# Designing a nanobody against Staphylococcus transaldolase

The surface this nanobody covers on Staphylococcus transaldolase combines a largely hydrophobic patch of helices, a neighbouring strand and several charged residues. Nothing here is measured in a lab: both the structures and the effect of each swap are computer predictions.

Target sequence: MRLNVTAVYTIEQVKEITEAVTEGVPTYVSVFAGRIADTGVDPLPLMKEAVKVTHSKDGVKLLWASCRELFNVIQADEIGADIITCPADVVKKVNTNLGRDINELSVDTVKGFAKDIQSSGLSIL

Starting nanobody: DVQLQESGGGLVQAGGSLRLSCAASGSILGFIIIGWWRQAPGKEREFVARILLNRLIRLADSVKGRFTISIDSAENTLALQMNRLKPEDTAVYYCFATNVNPYWGQGTQVTVSS

Folding the sequences together gives this model.
Amino acid sequence: MRLNVTAVYTIEQVKEITEAVTEGVPTYVSVFAGRIADTGVDPLPLMKEAVKVTHSKDGVKLLWASCRELFNVIQADEIGADIITCPADVVKKVNTNLGRDINELSVDTVKGFAKDIQSSGLSIL
Amino acid sequence: DVQLQESGGGLVQAGGSLRLSCAASGSILGFIIIGWWRQAPGKEREFVARILLNRLIRLADSVKGRFTISIDSAENTLALQMNRLKPEDTAVYYCFATNVNPYWGQGTQVTVSS
Repeated sequence: MRLNVTAVYTIEQVKEITEAVTEGVPTYVSVFAGRIADTGVDPLPLMKEAVKVTHSKDGVKLLWASCRELFNVIQADEIGADIITCPADVVKKVNTNLGRDINELSVDTVKGFAKDIQSSGLSIL
Repeated sequence: DVQLQESGGGLVQAGGSLRLSCAASGSILGFIIIGWWRQAPGKEREFVARILLNRLIRLADSVKGRFTISIDSAENTLALQMNRLKPEDTAVYYCFATNVNPYWGQGTQVTVSS
């Protein structure tokens, strides 16, 4: 049986859960990294420590949850998170944004501003 | 709600090759991660290979140079090409994927005889 312990926010919770689960029982510890970030706190140091703690016990995996942007997927992968999940709106960006040329995005943004200014009746001069 | 189905496992002599496939009930390109884990008898499940964001491949050190992971978007499948197989590669191989949730397949047995 695989356990999924979700809504984890603190390294103390990660430690308590890891200590409590039986070694070899497949367990995800799901940390809400994006919700931590929503408070203005950098989740990355906590998540690095969470990887170390969970991997100290056989069968315990670290899940990075609540990504806010596709770049969080890269961050989670780099620190060794075992599983990465994203809200539906971030998942949709795989199809709409992944691999887009930054220069193309810059041009599209300027075109959008110019269109908005024109439709509003405002002048930049 | 996503189902993953592995195929292609079997018995092979050391030095041989196998190709595993994983079929997904939804679009294979809709996942954040899709990949393979394996579990040998008496051991915990361990990472083998995955594709991140349809583009970034990572392989476990123990399989680098021998295994290749790929997506066949036309067949809507994930593949694992396993070459120069060793007895240490003997395990049940699991397809996994994530989007909003993590999903696992049922596993396919690979046995490498010495």

Numbering is sequential along each chain rather than by an antibody scheme. Residues belong to the nanobody unless marked "target". Each candidate is made from, and compared with, the working design, meaning the best so far.

## CDR3 and the target's strand

Problem: In CDR3, T98 hydrogen-bonds to the backbone of target I84, and P102 rests against target Y28 and I83. What does T98→K/P102→N do?

Solution: The predicted effect is strongly negative, and no reliable complex forms in the model. Lysine may be too long for the hydrogen bond, or the proline's packing and stiffness may be missed; the pair leaves this open.

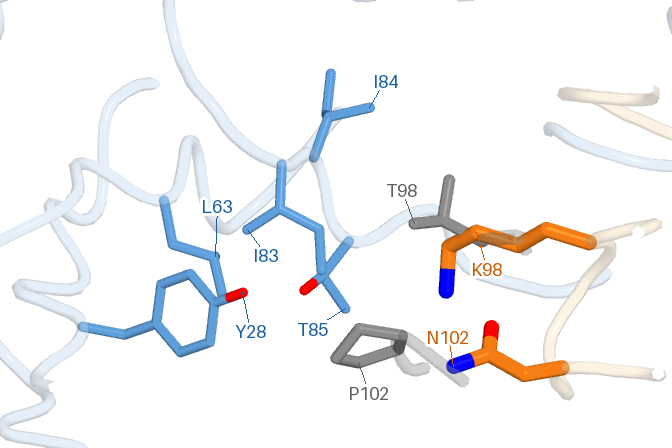
T98→K/P102→N near target Y28, I83 and I84, with old side chains in gray, new ones in orange and target residues in blue. In every panel, a dashed line is a polar contact in that particular model; some don't hold up in repeat predictions, and the text doesn't count them.

Problem: V100, also in CDR3, lies against target A88. How does V100→L fare?

Solution: It brings a large predicted loss, leaving the binder's position uncertain. There is probably little room for a longer side chain here.

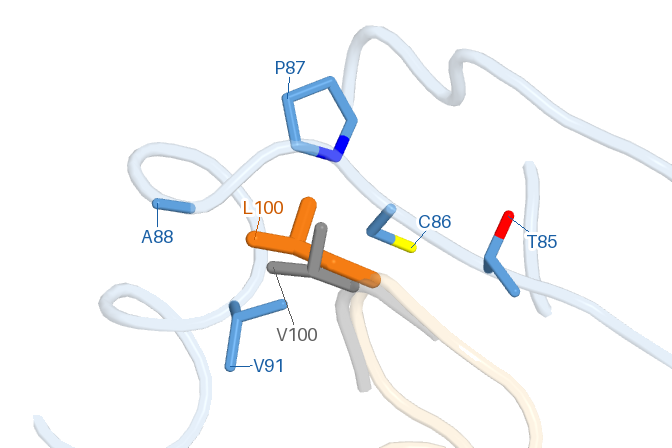
V100→L, laid onto the working design's pose, near target P87 and A88.

## The target's helices and the loops facing them

Problem: R50 in CDR2 forms a salt bridge with target D77. What follows from R50→Y?

Solution: This is predicted to be highly deleterious, with no dependable pose. Tyrosine can donate a hydrogen bond, but it lacks the positive charge that likely matters opposite aspartate.

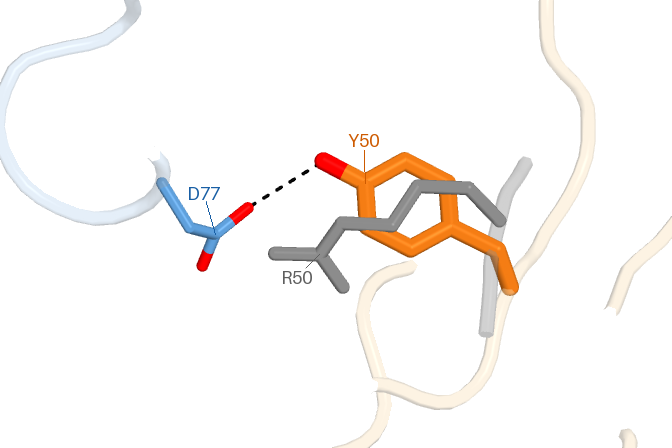
R50→Y beside target D77.

Problem: L53 in CDR2 nestles against target V73, I74 and L98, while V100 meets target A88. What about L53→F/V100→A?

Solution: The pair is predicted to be neutral and is not carried forward. F53 additionally reaches target L70 and V94. A100 trades the A88 contact for a backbone hydrogen bond with target C86, and N99 loses touch with target V91. Gains and losses may cancel.

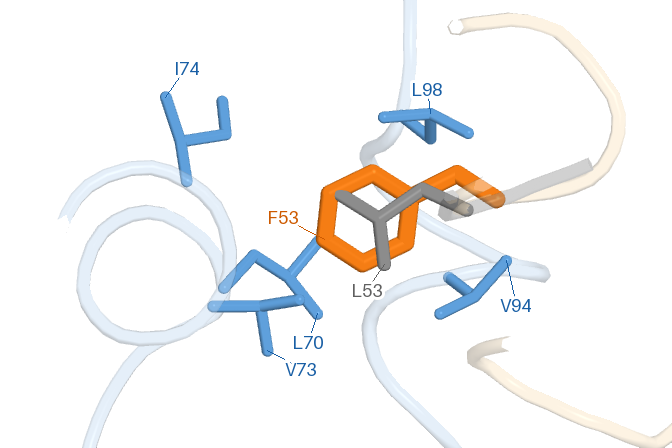
L53→F among target L70, V73, I74, V94 and L98.

Problem: N99 in CDR3 makes a backbone-to-backbone hydrogen bond with target C86 and leans on target V91. What is the effect of N99→L?

Solution: The candidate badly underperforms in silico and cannot be placed with confidence. Leucine has the same backbone groups, so the side chain is the likely cause; asparagine may fit the space better or help shape the loop.

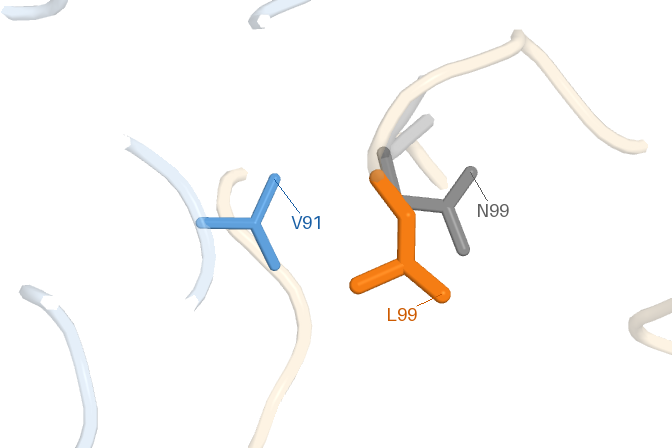
N99→L next to target V91.

Problem: L53 touches target V73, I74 and L98. How does L53→V compare?

Solution: A predicted loss results, and the pose becomes uncertain. Valine may be too short to reach across a hydrophobic patch that both leucine and phenylalanine cover.

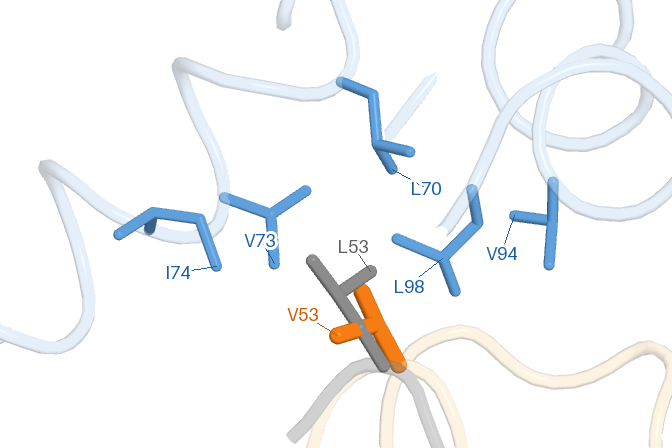
L53→V facing target V73, I74 and L98.

Problem: L56 in CDR2 only grazes target I74, and N99 engages target C86 and V91. What happens with L56→F/N99→S?

Solution: The combination is predicted to be very damaging, and the model settles on no trustworthy arrangement. Either swap could be responsible.

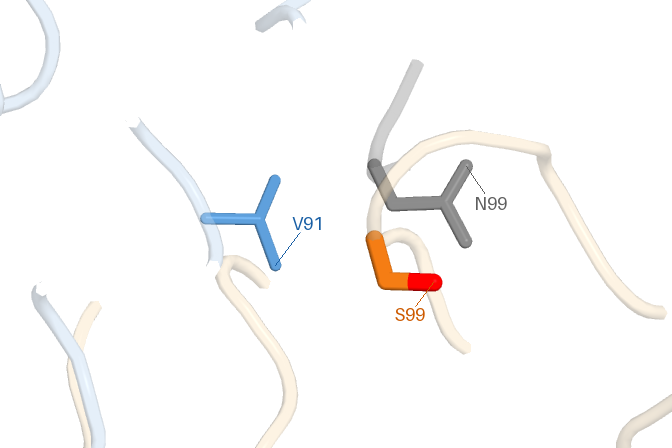
N99→S near target V91.

Problem: Given the light contact between L56 and target I74, what does L56→F do alone?

Solution: Its predicted effect is sharply negative, again without a reliable pose. This swap could account for the previous result, so N99→S remains unjudged. The faint original contact does not explain the loss, though the ring may crowd its neighbours.

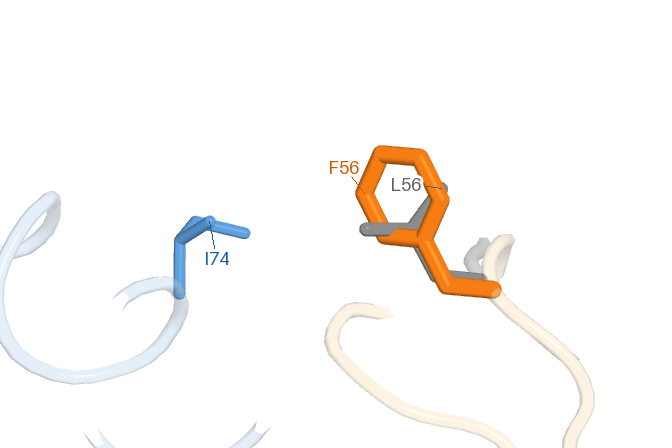
L56→F beside target I74.

## The rim of the site

Problem: F31 in CDR1 has no consistent contact with the target. What comes of F31→L?

Solution: It is predicted to be beneficial, and L31 enters the working design. The leucine just brushes target V94, while framework E44 loses a hydrogen bond to the backbone of target G59. These contacts do not explain the gain.

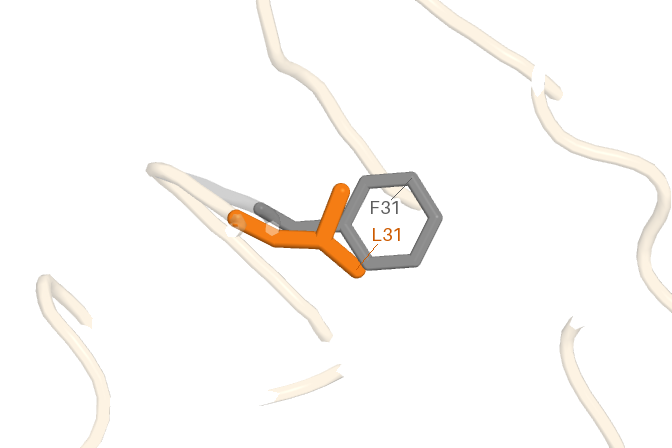
F31→L, with no target residue near enough to be drawn.

Problem: R55 in CDR2 lies against target L98. How does R55→V perform?

Solution: The predicted loss is large. V55 makes no lasting target contact, and I32 in CDR1 loses a contact with target I84. Arginine's long hydrocarbon stem probably supplies reach that valine lacks.

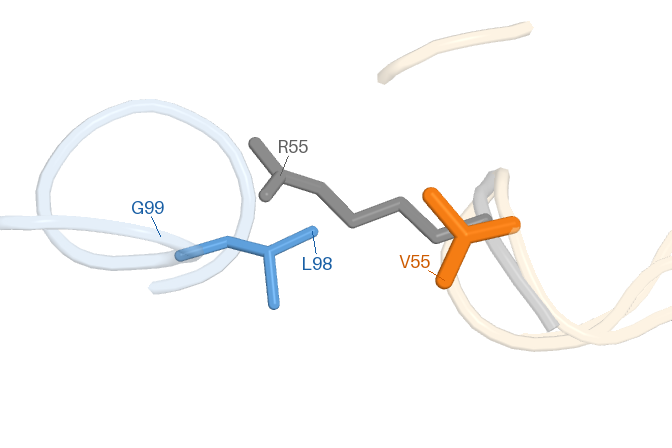
R55→V near target L98 and G99.

## The core, around target D77 and I84

Problem: T98 hydrogen-bonds to the backbone of target I84. What does T98→I change?

Solution: The swap is predicted to be severely deleterious, and no credible complex emerges. Isoleucine keeps threonine's branching but is larger and has no hydroxyl, which suggests that a small hydrogen-bonding side chain matters here.

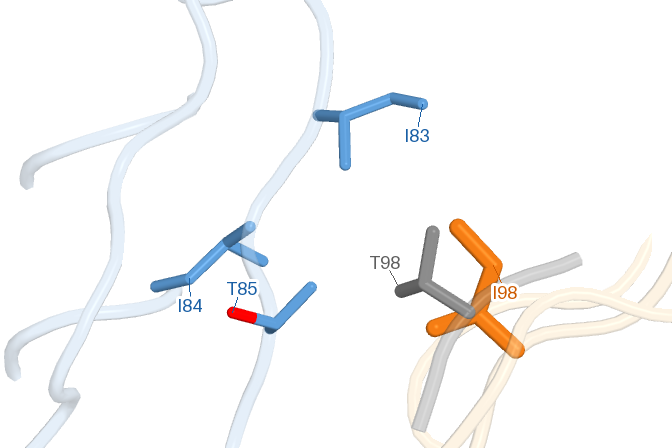
T98→I alongside target I83, I84 and T85.

Problem: L52 in CDR2 sits against target V73 and D77, and N99 contacts target C86 and V91. What is the outcome of L52→D/N99→D?

Solution: This candidate underperforms by a wide margin in silico, its pose unresolved. D52 would put negative charge beside target D77, and D99 would put it beside hydrophobic target V91. Either could be costly.

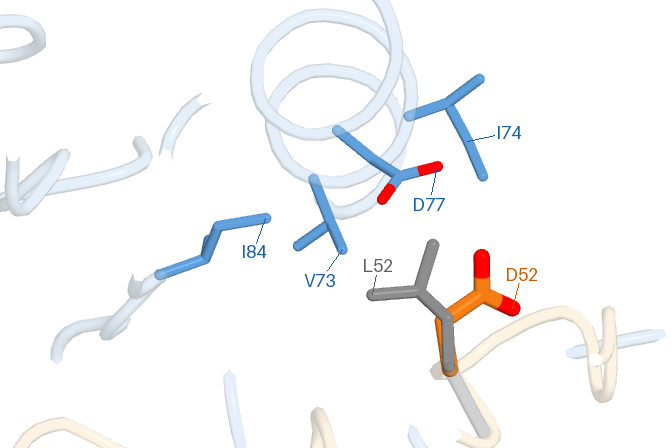
L52→D, laid onto the working design's pose, near target V73 and D77.

Problem: T98 bonds to the backbone of target I84, and V100 now touches target P87 as well as A88. How does T98→S/V100→T fare?

Solution: It yields a predicted gain, and both swaps join L31 in the working design. S98 and T100 keep their predecessors' contacts. R50 adds hydrogen bonds to the backbone of target A81 and D82, and framework W37 reaches target D82, although I32 leaves target I84. The binder may seat better, but neither swap can be credited alone.

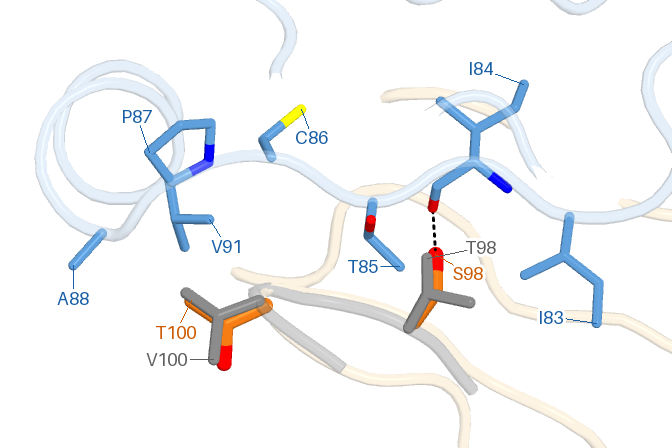
T98→S/V100→T along target I83 to A88.

Problem: I33 in CDR1 presses against target I84. What does I33→T do?

Solution: The candidate outperforms the working design in silico, so T33 is carried forward. It still touches target I84. R58 in CDR2 gains a salt bridge with target E78, E44 meets target G24, and L56 leaves target I74. The smaller side chain may let the surrounding surfaces settle together.

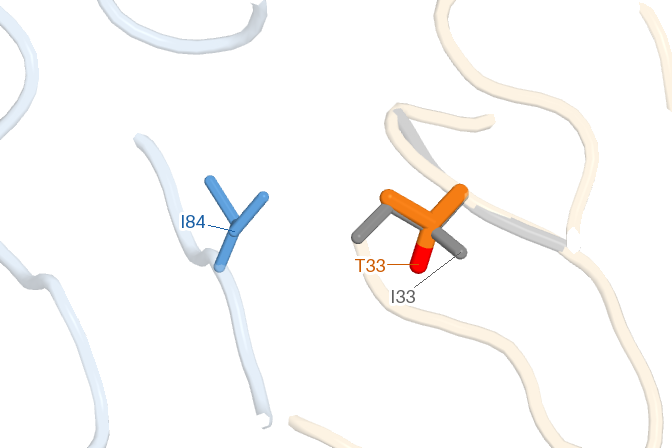
I33→T next to target I84.

Problem: R50 now pairs with target D77 and bonds to the backbone of target A81 and D82, while S98 bonds to that of target I84. What follows from R50→L/S98→D?

Solution: The predicted effect is heavily negative, with no convincing placement. Leucine can make none of arginine's polar bonds, and aspartate normally cannot donate a hydrogen bond as serine does. Both are plausible causes.

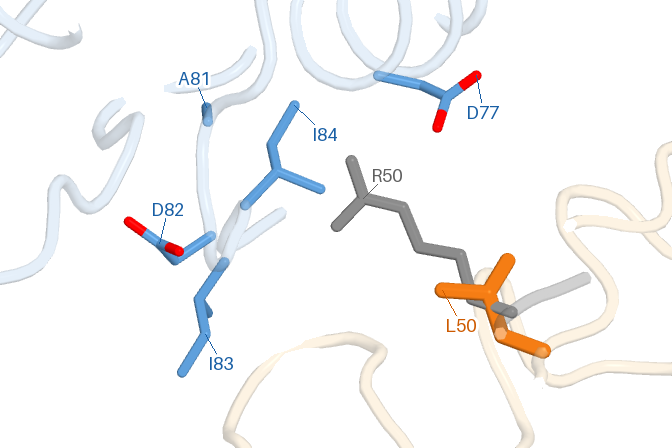
R50→L near target D77, A81 and D82.

Problem: T33 touches target I84. What about T33→L?

Solution: This is predicted to be deleterious. L33 leaves target I84 and only skims target D82. I32 regains target I84, but the bridge from R58 to target E78 disappears, as does the contact of L53 with target L70. Isoleucine and threonine both branch next to the backbone, a shape that may suit this spot better than leucine's.

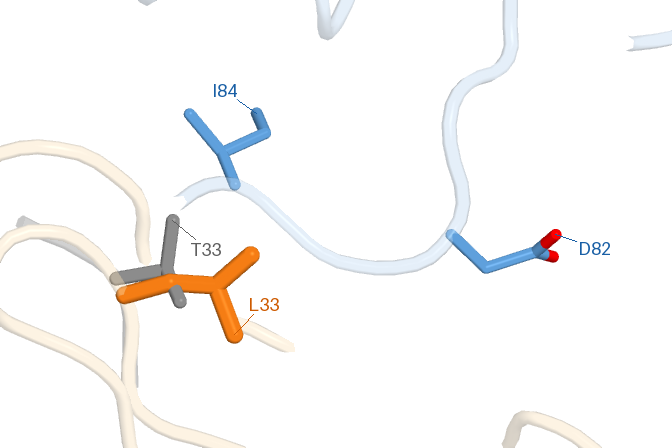
T33→L near target D82 and I84.

Problem: R50 engages target D77, A81 and D82, and N101 in CDR3 has only a glancing contact with target T85. How does R50→Y/N101→S compare?

Solution: The result is a predicted loss. Y50 touches and hydrogen-bonds to target D77, but the salt bridge and both backbone bonds are gone. S101 remains marginal. E44 gains a salt bridge with target K61, while T33 and W37 lose contacts. Since R50→Y alone was damaging in the starting design, it is the likelier cause.

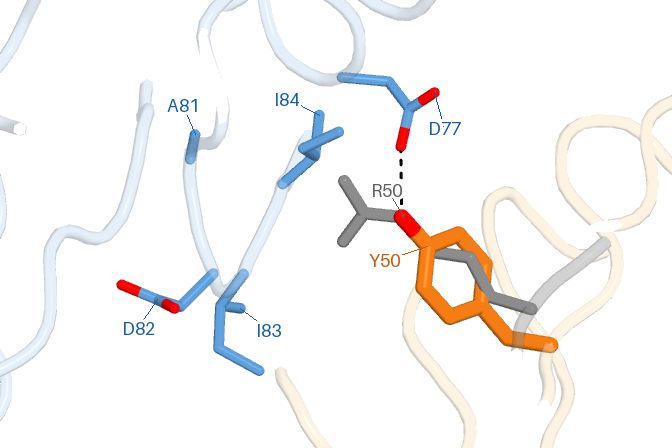
R50→Y beside target D77, A81 and D82.

## What this target wants from a binder

The best design overall carries F31→L/I33→T/T98→S/V100→T. It far outperforms the start in silico, and its interface is predicted with confidence.

Final nanobody: DVQLQESGGGLVQAGGSLRLSCAASGSILGLITIGWWRQAPGKEREFVARILLNRLIRLADSVKGRFTISIDSAENTLALQMNRLKPEDTAVYYCFASNTNPYWGQGTQVTVSS

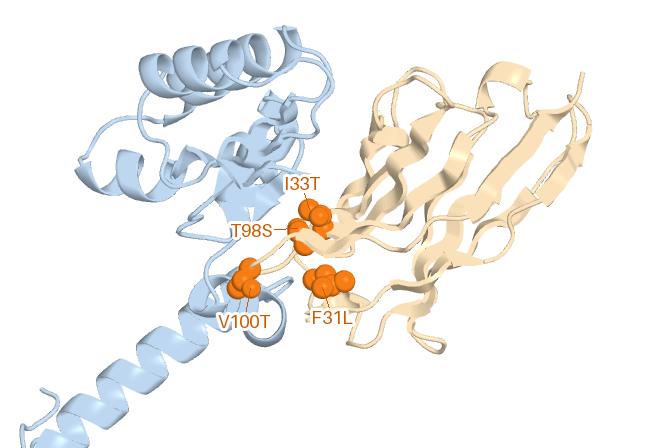
The final complex, with the target in pale blue, the binder in pale orange and the side chains that differ from the start as orange spheres.

At the acidic patch, the predictions favor positive charge. R50 pairs with target D77 and bonds to nearby backbone, and R58, never swapped, bridges target D77 and E78.

On the hydrophobic helices, they favor nonpolar contact with enough reach: I32, L52, L53 and the stem of R55. Phenylalanine at 53 is tolerated, at least together with A100.

Along target I84 to A88, they favor compact side chains: threonine at 33, a small hydroxyl-bearing residue at 98, asparagine at 99 and nothing much larger than valine or threonine at 100. At the rim, leucine is preferred to phenylalanine at both 31 and 56, for reasons the contacts leave unclear.

The predictions argue against removing the charge at 50, shortening 53 or 55 to valine, and placing leucine at 33, 99 or 100 or isoleucine at 98. Aspartate at 52, 98 or 99 also looks risky, although it appears only in paired swaps.